Researcher: The target is a gamma-glutamylcyclotransferase AIG2-like domain-containing protein from Gammaproteobacteria: MKTYLFVYGTLRRSLSHHNRLTVAAEFISLATMQGKLYLPATYPGAIDSDDNDDRVAGEVYRIINESCLLESLDDYEACSPRYQTPHEYCRVQRPVQLLDGAMLTAWVYLYNWPVTNLPIVPSGDFLHCIQQ

The starting nanobody, numbered sequentially along its chain, is: QGQLVESGGGLVQPGGSLRLSCADAGDGFRMFPYAWYRQAPGKERELVARINVNDFALYADFVKGRFTISRDNAKSTLYLQMNSLKPEDTAMYYCARLDSKRRREYYWGQGTRVTVSA

Predicted structure:
């Protein structure tokens, strides 16, 4: 059974933490998820949205070794058991839309702390946001 | 580069209160999460409290409602209000500016000593 990962922040291809995916996942497509993108710090956090016009831009990868990769990423996202609850991010599955319009279900790390008064990224695209 | 300066420590009797302050001379104070840590002699440094950019706060279990982390963005200053102090709260207290998903401290202050004894 194929499993997928959607990344929208510091794990994206042009960013320094992308190397956490290099041998464990295969790039499939640019994609969007229905949601809103905030900036809790110098890194982004996405939450769900009921508004279909709210889109978070990202990338979908096919996971080669699911348990190995997800364990490593849970630690990176501070949502493994060794971190104090409530965790800042939670790993959930969500539908994502690929560039060609295809839909698939992917693992995603959603922001789990309150977002009230955090800066929003209006474009929903972290890479667009960090280009100065 | 920023620099953190803690103050407000001292000697206090059990049940007393102290307010610790941490001034950050660095730019962008309101854009970063901050934390207070403590280290007692012979023990590892441990998290006391963390505050996010939107003032959402998390506390270590041992705090049990006795401490409150806060900040004043206009003064670029982080606070720790410590009430109902116990002898086991005796430690060096440090503030830290946090800036990565690794939950790593970006930079630290030199600390302020809190001593709780009769």
């Amino acid at each position: 059974m194929k499993t997928y990962l959607f990344v929208y922040g510091t794990l994206r291809r042009s960013l320094s933490h992308h190397n956490r995916l290099t041998v464990a996942a295969e790039f499939i497509s640019l994609a969007t998820m229905q949601g809103k993108l905030y900036l809790p710090a110098t890194y982004p956090g996405a939450i769900d949205s009921d508004d279909n016009d709210d889109r978070v831009a990202g990338e979908v990868y096919r996971i080669i070794n699911e348990s190995c990769l997800l364990e490593s990423l849970d630690d990176y996202e501070a949502c493994s058991p060794r971190y104090q609850t409530p965790h800042e991010y939670c790993r959930v599955q969500r539908p994502v839309q690929l560039l060609d319009g295809a839909m698939l279900t992917a693992w995603v790390y959603l922001y789990n702390w309150p977002v009230t008064n955090l800066p929003i990224v209006p474009s929903g695209d972290f890479l667009h946001c960090i280009q100065q | 580069q920023g620099q953190l300066v803690e103050s407000g420590g001292g000697l206090v009797q059990p049940g007393g209160s102290l307010r610790l302050s941490c001034a950050d001379a660095g730019d962008g104070f309101r854009m970063f999460p901050y934390a207070w840590y403590r280290q007692a002699p012979g023990k590892e440094r441990e998290l006391v409290a963390r505050i996010n950019v939107n003032d959402f706060a998390l506390y270590a279990d041992f705090v049990k409602g006795r401490f409150t982390i806060s900040r004043d963005n206009a003064k670029s200053t982080l606070y720790l209000q410590m009430n109902s102090l116990k002898p086991e709260d005796t430690a060096m207290y440090y503030c830290a500016r946090l800036d990565s998903k690794r939950r790593r401290e970006y930079y630290w202050g030199q600390g302020t000593r809190v001593t709780v004894s009769a």

Modeller: All structures and binding outcomes here are computed predictions, not assay measurements.

Researcher: The first candidate changes all three binding loops of the nanobody: P33N in CDR1, N54Q and F56Y in CDR2, and K101Q in CDR3. What happens?

Modeller: The starting design, our reference, cannot be placed reliably on the target, so none of its residues has known contacts. Predicted affinity falls with these substitutions. The candidate's placement is also uncertain, leaving the decline unexplained.

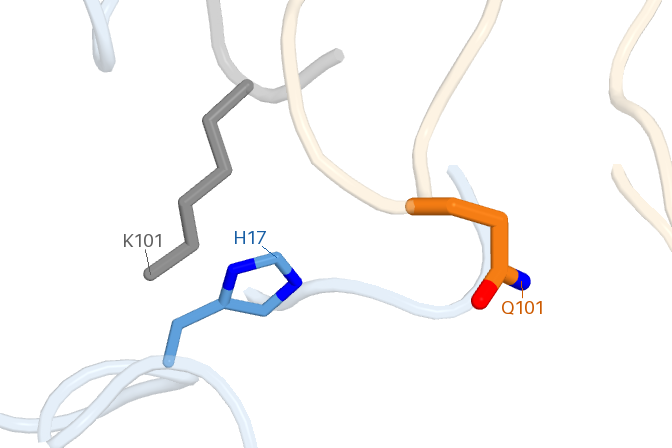
Binder K101Q near target H17, with the old binder overlaid on the new pose, the old side chain gray, the new one orange and the target blue. The close-ups each come from a single predicted structure, whose polar contacts are dashed; the description keeps to bonds found in a majority of the models.

Researcher: What about R50K and N54T, both in CDR2?

Modeller: The pair is computed to be unfavorable, so the reference stays. Lysine keeps the positive charge and threonine remains polar, but without a dependable pose I cannot say what is lost.

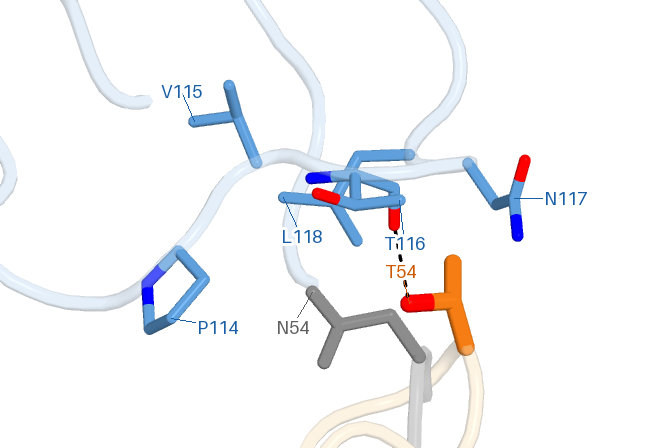
Binder N54T with target P114, V115, T116, N117 and L118.

Researcher: And N54H in CDR2 with R102Q in CDR3?

Modeller: This candidate is less likely to bind than the start, by the model. It adds an imidazole ring and removes a positive charge, with no settled binding geometry to explain the result.

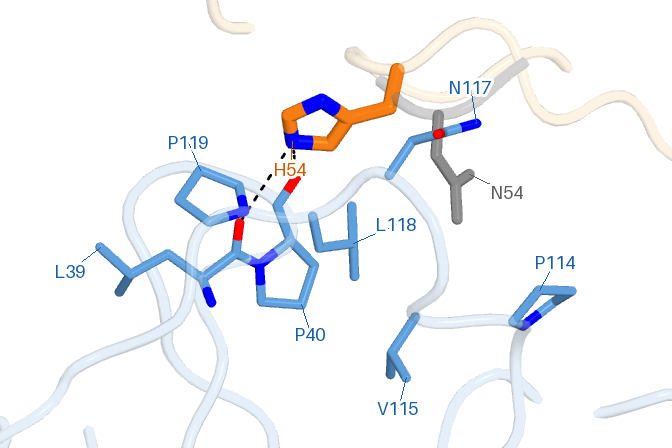
Binder N54H with target residues including P40, P114, N117 and L118.

Researcher: How do the larger hydrophobic side chains of P33L in CDR1 and V53W in CDR2 fare?

Modeller: Predicted affinity falls, and neither is kept. The added nonpolar surface does not produce a well-defined complex.

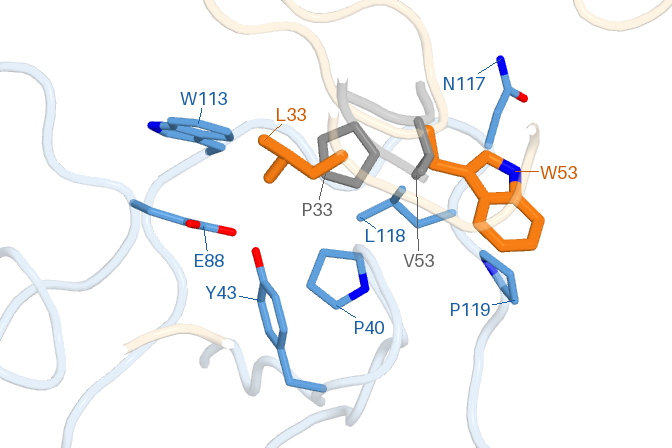
Binder V53W and P33L with target residues including P40, Y43, W113 and L118.

Researcher: Suppose CDR2 takes N54I and CDR3 takes D99Q.

Modeller: That is computed to be unfavorable against the start. An amide becomes a hydrocarbon and a negative charge disappears, but the docking is too uncertain to blame either.

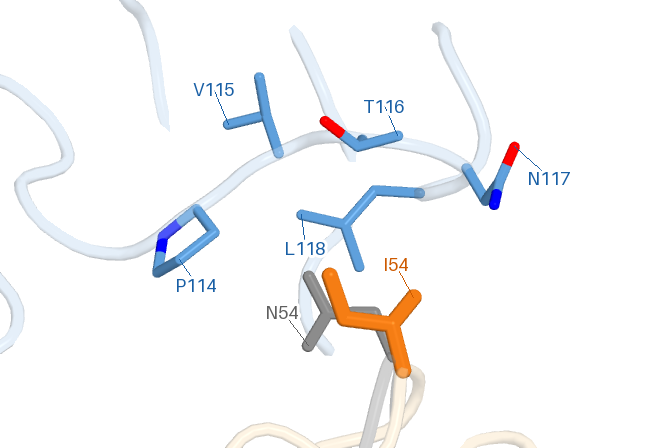
Binder N54I beside the target stretch from P114 to L118.

Researcher: What do N52S in CDR2 and K101W in CDR3 do?

Modeller: By the model, they make binding less likely and are dropped. With a shorter polar side chain in one loop and a large aromatic in the other, the nanobody still lacks a reliable position.

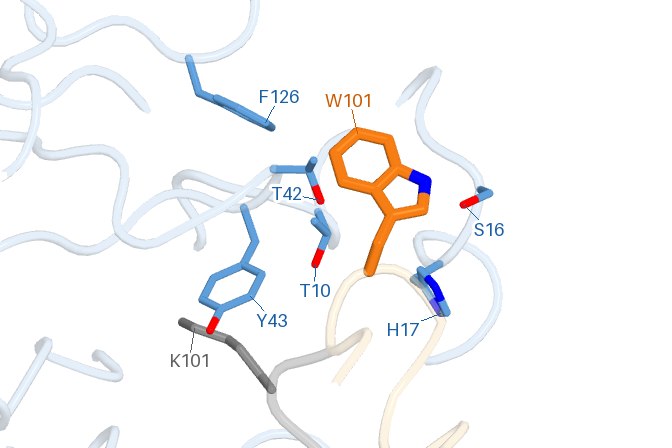
Overlay of binder K101W with target residues including T10, H17, T42 and Y43.

Researcher: And N52L with K101P, at those same positions?

Modeller: Predicted affinity falls below that of the start. Proline restricts the backbone and leucine removes side-chain hydrogen bonding, but there are no trustworthy contacts to show which matters.

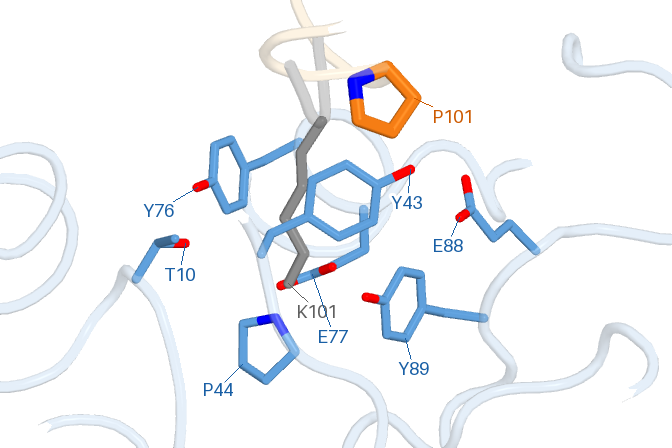
Binder K101P with target residues including T10, Y43, Y76 and E77.

Researcher: How about N54Y in CDR2 and S100L in CDR3?

Modeller: The combination is computed to be unfavorable, so the starting design remains the reference. Both side chains grow, though where they would meet the target is unresolved.

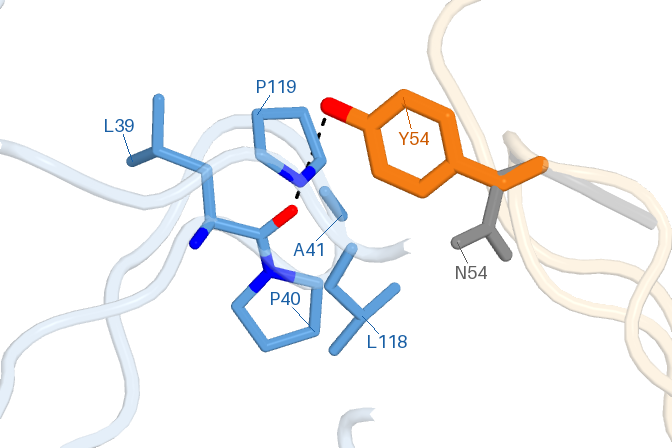
Overlay of binder N54Y with target L39, P40, A41, L118 and P119.

Researcher: What follows from F32D in CDR1 and F56N in CDR2?

Modeller: Binding becomes less likely, by the model, and both phenylalanines stay. Losing two aromatic rings may remove useful packing surface, but no credible pose supports that guess.

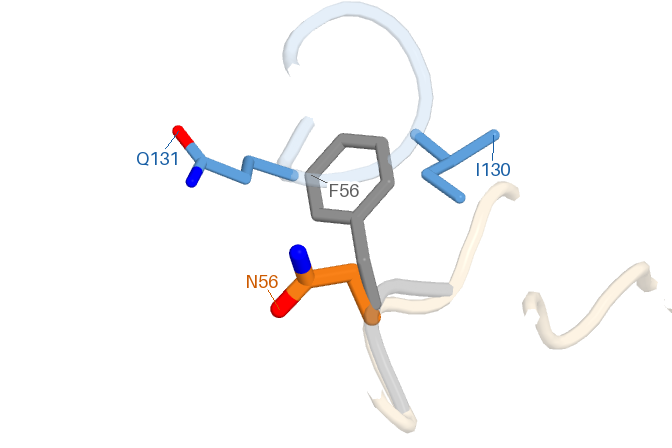
Overlay of binder F56N with target I130 and Q131.

Researcher: What about replacing two adjacent positive residues in CDR3, with K101F and R102P?

Modeller: Neither old residue has assignable contacts. Predicted affinity rises, and this candidate becomes the reference. The nanobody now has a credible pose, with F101 resting against target L15 and T42, and P102 grazing target S16, H17 and Y76. Less charge, added packing or a stiffer loop could each help, and the two substitutions cannot be judged separately.

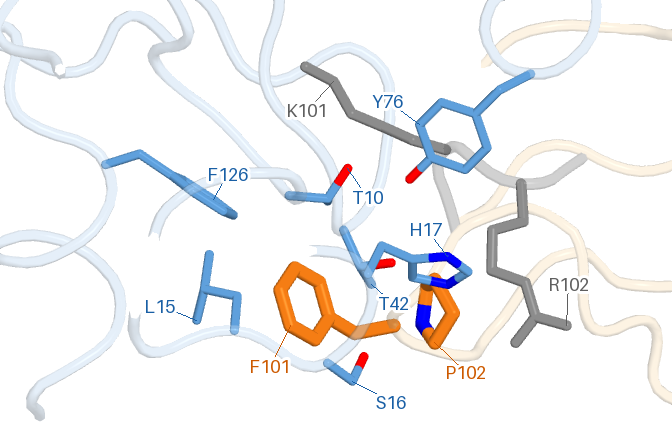
Overlay of binder K101F and R102P with target residues including L15, S16, H17, T42 and Y76.

Researcher: From that reference, what do P102S and R104F in CDR3 do?

Modeller: Binder P102 has only those light contacts, while R104 lies against target Y76 and hydrogen-bonds to its backbone. Predicted affinity is essentially unchanged, so the reference stays. The new S102 brushes target H17, and F104 packs against target Y76, A78 and Y83. Broader aromatic packing may offset the lost hydrogen bond.

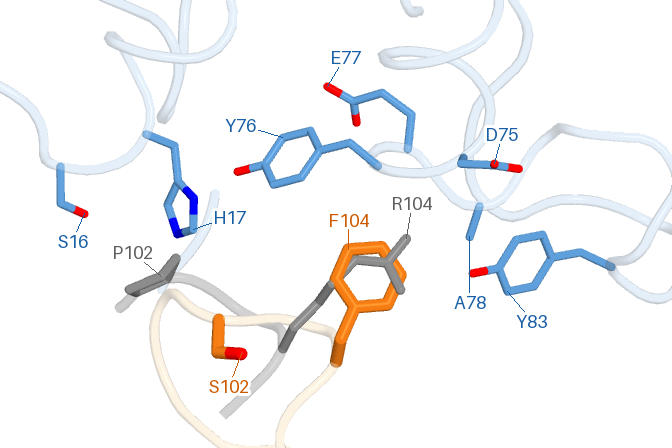
Binder R104F and P102S with target residues including H17, Y76, A78 and Y83.

Researcher: And V53T in CDR2 with F101P in CDR3?

Modeller: Beforehand, binder V53 sits against target P40 and L118, and F101 against target L15 and T42. The pair is computed to be favorable and is carried forward. Binder T53 hydrogen-bonds to the backbone of target P40 and packs against A41. Binder P101 only skims target Y76, but its neighbour P102 now packs there. Meanwhile, binder L98 and R104 lose their packing with target Y43 and Y76, respectively. Threonine resembles valine in shape but carries a hydroxyl, which may suit this exposed target backbone. Consecutive prolines may also reshape CDR3.

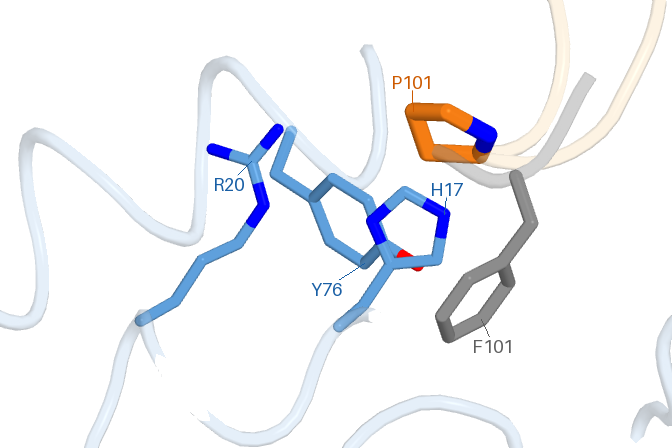
Overlay of binder F101P with target H17, R20 and Y76.

Researcher: What happens with L58P in CDR2 and S100G in CDR3?

Modeller: In the reference, binder L58 contacts target P86 and W113, and S100 leans on target Y43. The candidate is more likely to bind, by the model, and becomes the reference. Its P58 retains target W113, while G100 scarcely reaches target Y43. These reduced contacts do not explain the gain. Perhaps proline and glycine favor backbone shapes that fit the site.

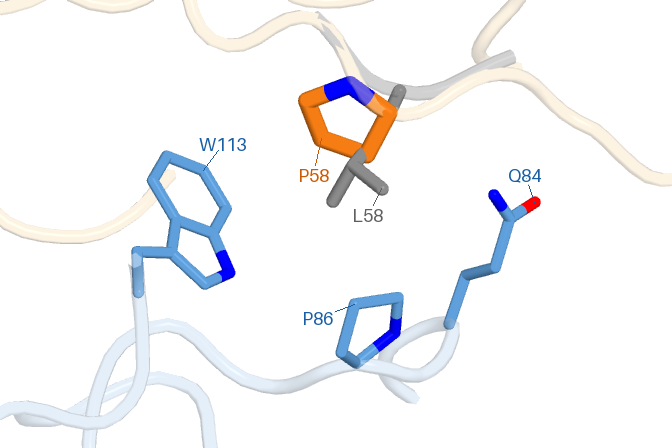
Binder L58P with target Q84, P86 and W113.

Researcher: How does a candidate with N52L and T53V in CDR2, plus G100D and P101S in CDR3, compare?

Modeller: Binder N52 hydrogen-bonds to target Y111 and packs against W113, and binder T53 bonds to the target's P40 backbone. Binder G100 grazes target Y43, while P101 in this reference rests on target Y76 and E77. Predicted affinity falls sharply, and nothing is kept.

Binder L52 still meets target W113 and V53 brushes target P40 and L118, but both hydrogen bonds are gone. Binder D100 only skims target H17, T42 and Y43, and S101 just reaches that same tyrosine. Binder N54 gains packing with target N117. The lost bonds, a looser CDR3 or a charge without a clear partner could all contribute.

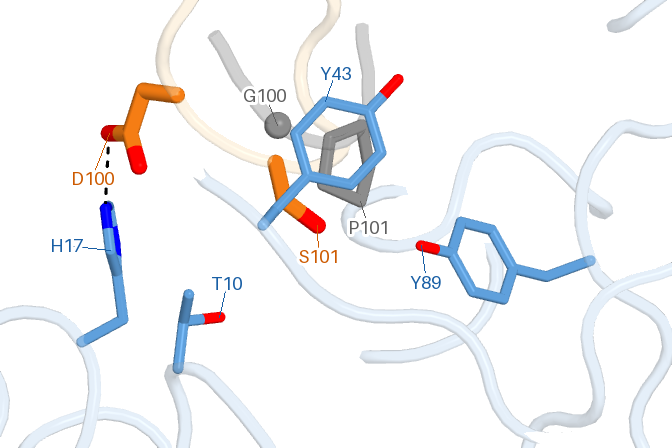
Overlay of binder P101S and G100D with target T10, H17, Y43 and Y89.

Researcher: What about F56Q in CDR2 and P101Y in CDR3?

Modeller: Binder F56 lies against target W113 and P114, and P101 against target Y76 and E77. The candidate is far less likely to bind, by the model, so the reference stands. The nanobody can no longer be placed reliably. Glutamine may be a poor replacement for a ring on that tryptophan and proline surface, and tyrosine may crowd the site or relax CDR3.

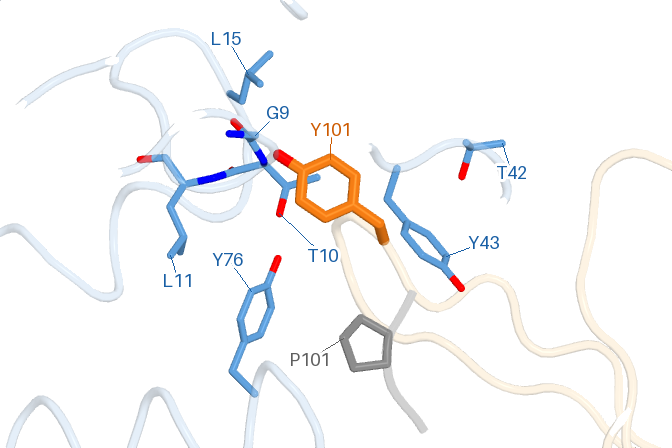
Binder P101Y laid onto the earlier pose, with target residues including T10, L15, T42, Y43 and Y76.

Researcher: Consider M31L in CDR1, N52M and F56Y in CDR2, and R103G in CDR3.

Modeller: Binder M31 lightly contacts target A41, and R103 has no consistent partner. Binder N52 bonds to target Y111 and meets W113, while F56 covers target W113 and P114. The set is computed to be favorable and becomes the reference.

Binder L31 and Y56 keep their predecessors' contacts, and M52 packs against target W113 without the Y111 bond. Binder G103 brushes target Y43, and N54 gains packing with target N117. The Y111 bond therefore seems dispensable here. Flexible methionine may fit well against the tryptophan, or removing an unpaired arginine may help, but no substitution is isolated.

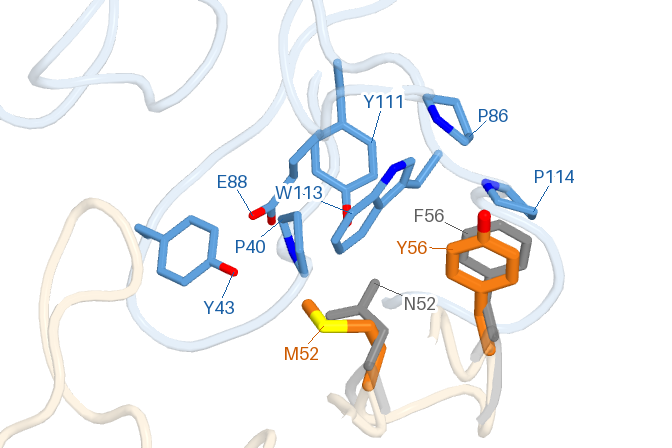
Binder N52M and F56Y with target residues including Y111, W113 and P114.

Researcher: And N54T in CDR2 with P101E in CDR3?

Modeller: Binder N54 hydrogen-bonds to the backbone of target P114 and T116 and packs against N117 and L118. Binder P101 now sits on target T10 and Y43. Predicted affinity falls steeply, and the reference is retained. Binder T54 keeps the packing but loses the hydrogen bonds, and E101 lies against target T10 and H17. Threonine probably cannot reproduce the amide's reach and geometry, while glutamate adds charge and removes proline's constraint. Either could be costly.

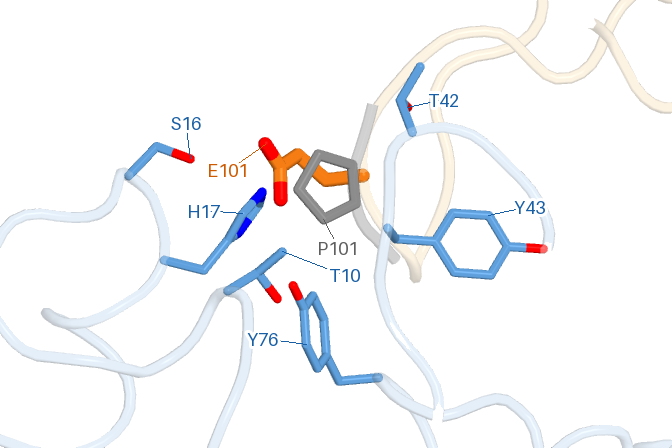
Binder P101E with target residues including T10, H17, Y43 and Y76.

Researcher: Which design is best overall?

Modeller: It carries M31L, N52M, V53T, F56Y, L58P, S100G, K101P, R102P and R103G. By the model, it is far more likely to bind than the start, though confidence in its interface is moderate.

Its sequence is: QGQLVESGGGLVQPGGSLRLSCADAGDGFRLFPYAWYRQAPGKERELVARIMTNDYAPYADFVKGRFTISRDNAKSTLYLQMNSLKPEDTAMYYCARLDGPPGREYYWGQGTRVTVSA

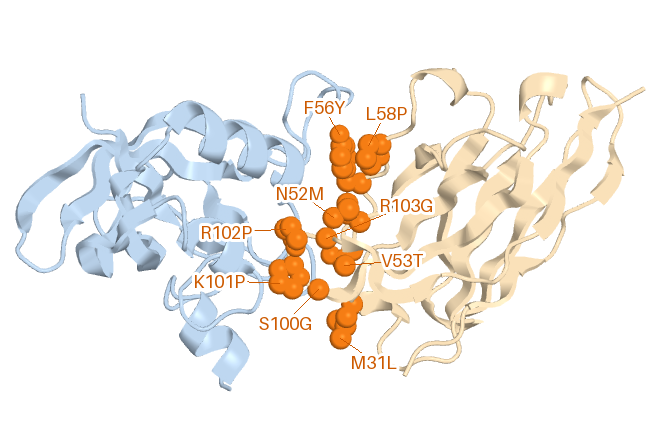
The whole final complex, with the target pale blue, the binder pale orange and side chains that differ from the start as orange spheres.

Researcher: What does this target want from a binder?

Modeller: The predictions favor a CDR2 that surrounds target W113, using binder R50, M52, P58 and an aromatic ring at 56. They also favor short polar side chains that bond to the target's backbone: threonine at 53 for P40, and asparagine at 54 for P114 and T116. Binder R50 adds a salt bridge to target E88, and the backbones of binder Y59 and framework D61 bond to target Q84. In CDR1, F32 and P33 supply nonpolar packing against target T42 and A41.

In CDR3, the predictions favor glycines at 100 and 103 around prolines at 101 and 102. The G100 backbone bonds to target T42, and P101 packs against target T10 and Y43. Binder R104 engages target Y76 but sits near the like charge of target R20, and phenylalanine appears tolerated in its place.

The predictions argue against replacing binder N54, removing the ring at 56, or exchanging P101 for serine, tyrosine or glutamate. Each warning rests on combined substitutions, and context matters: K101P and F56Y both appear in unfavorable early candidates, so those residues are favored as part of this whole interface.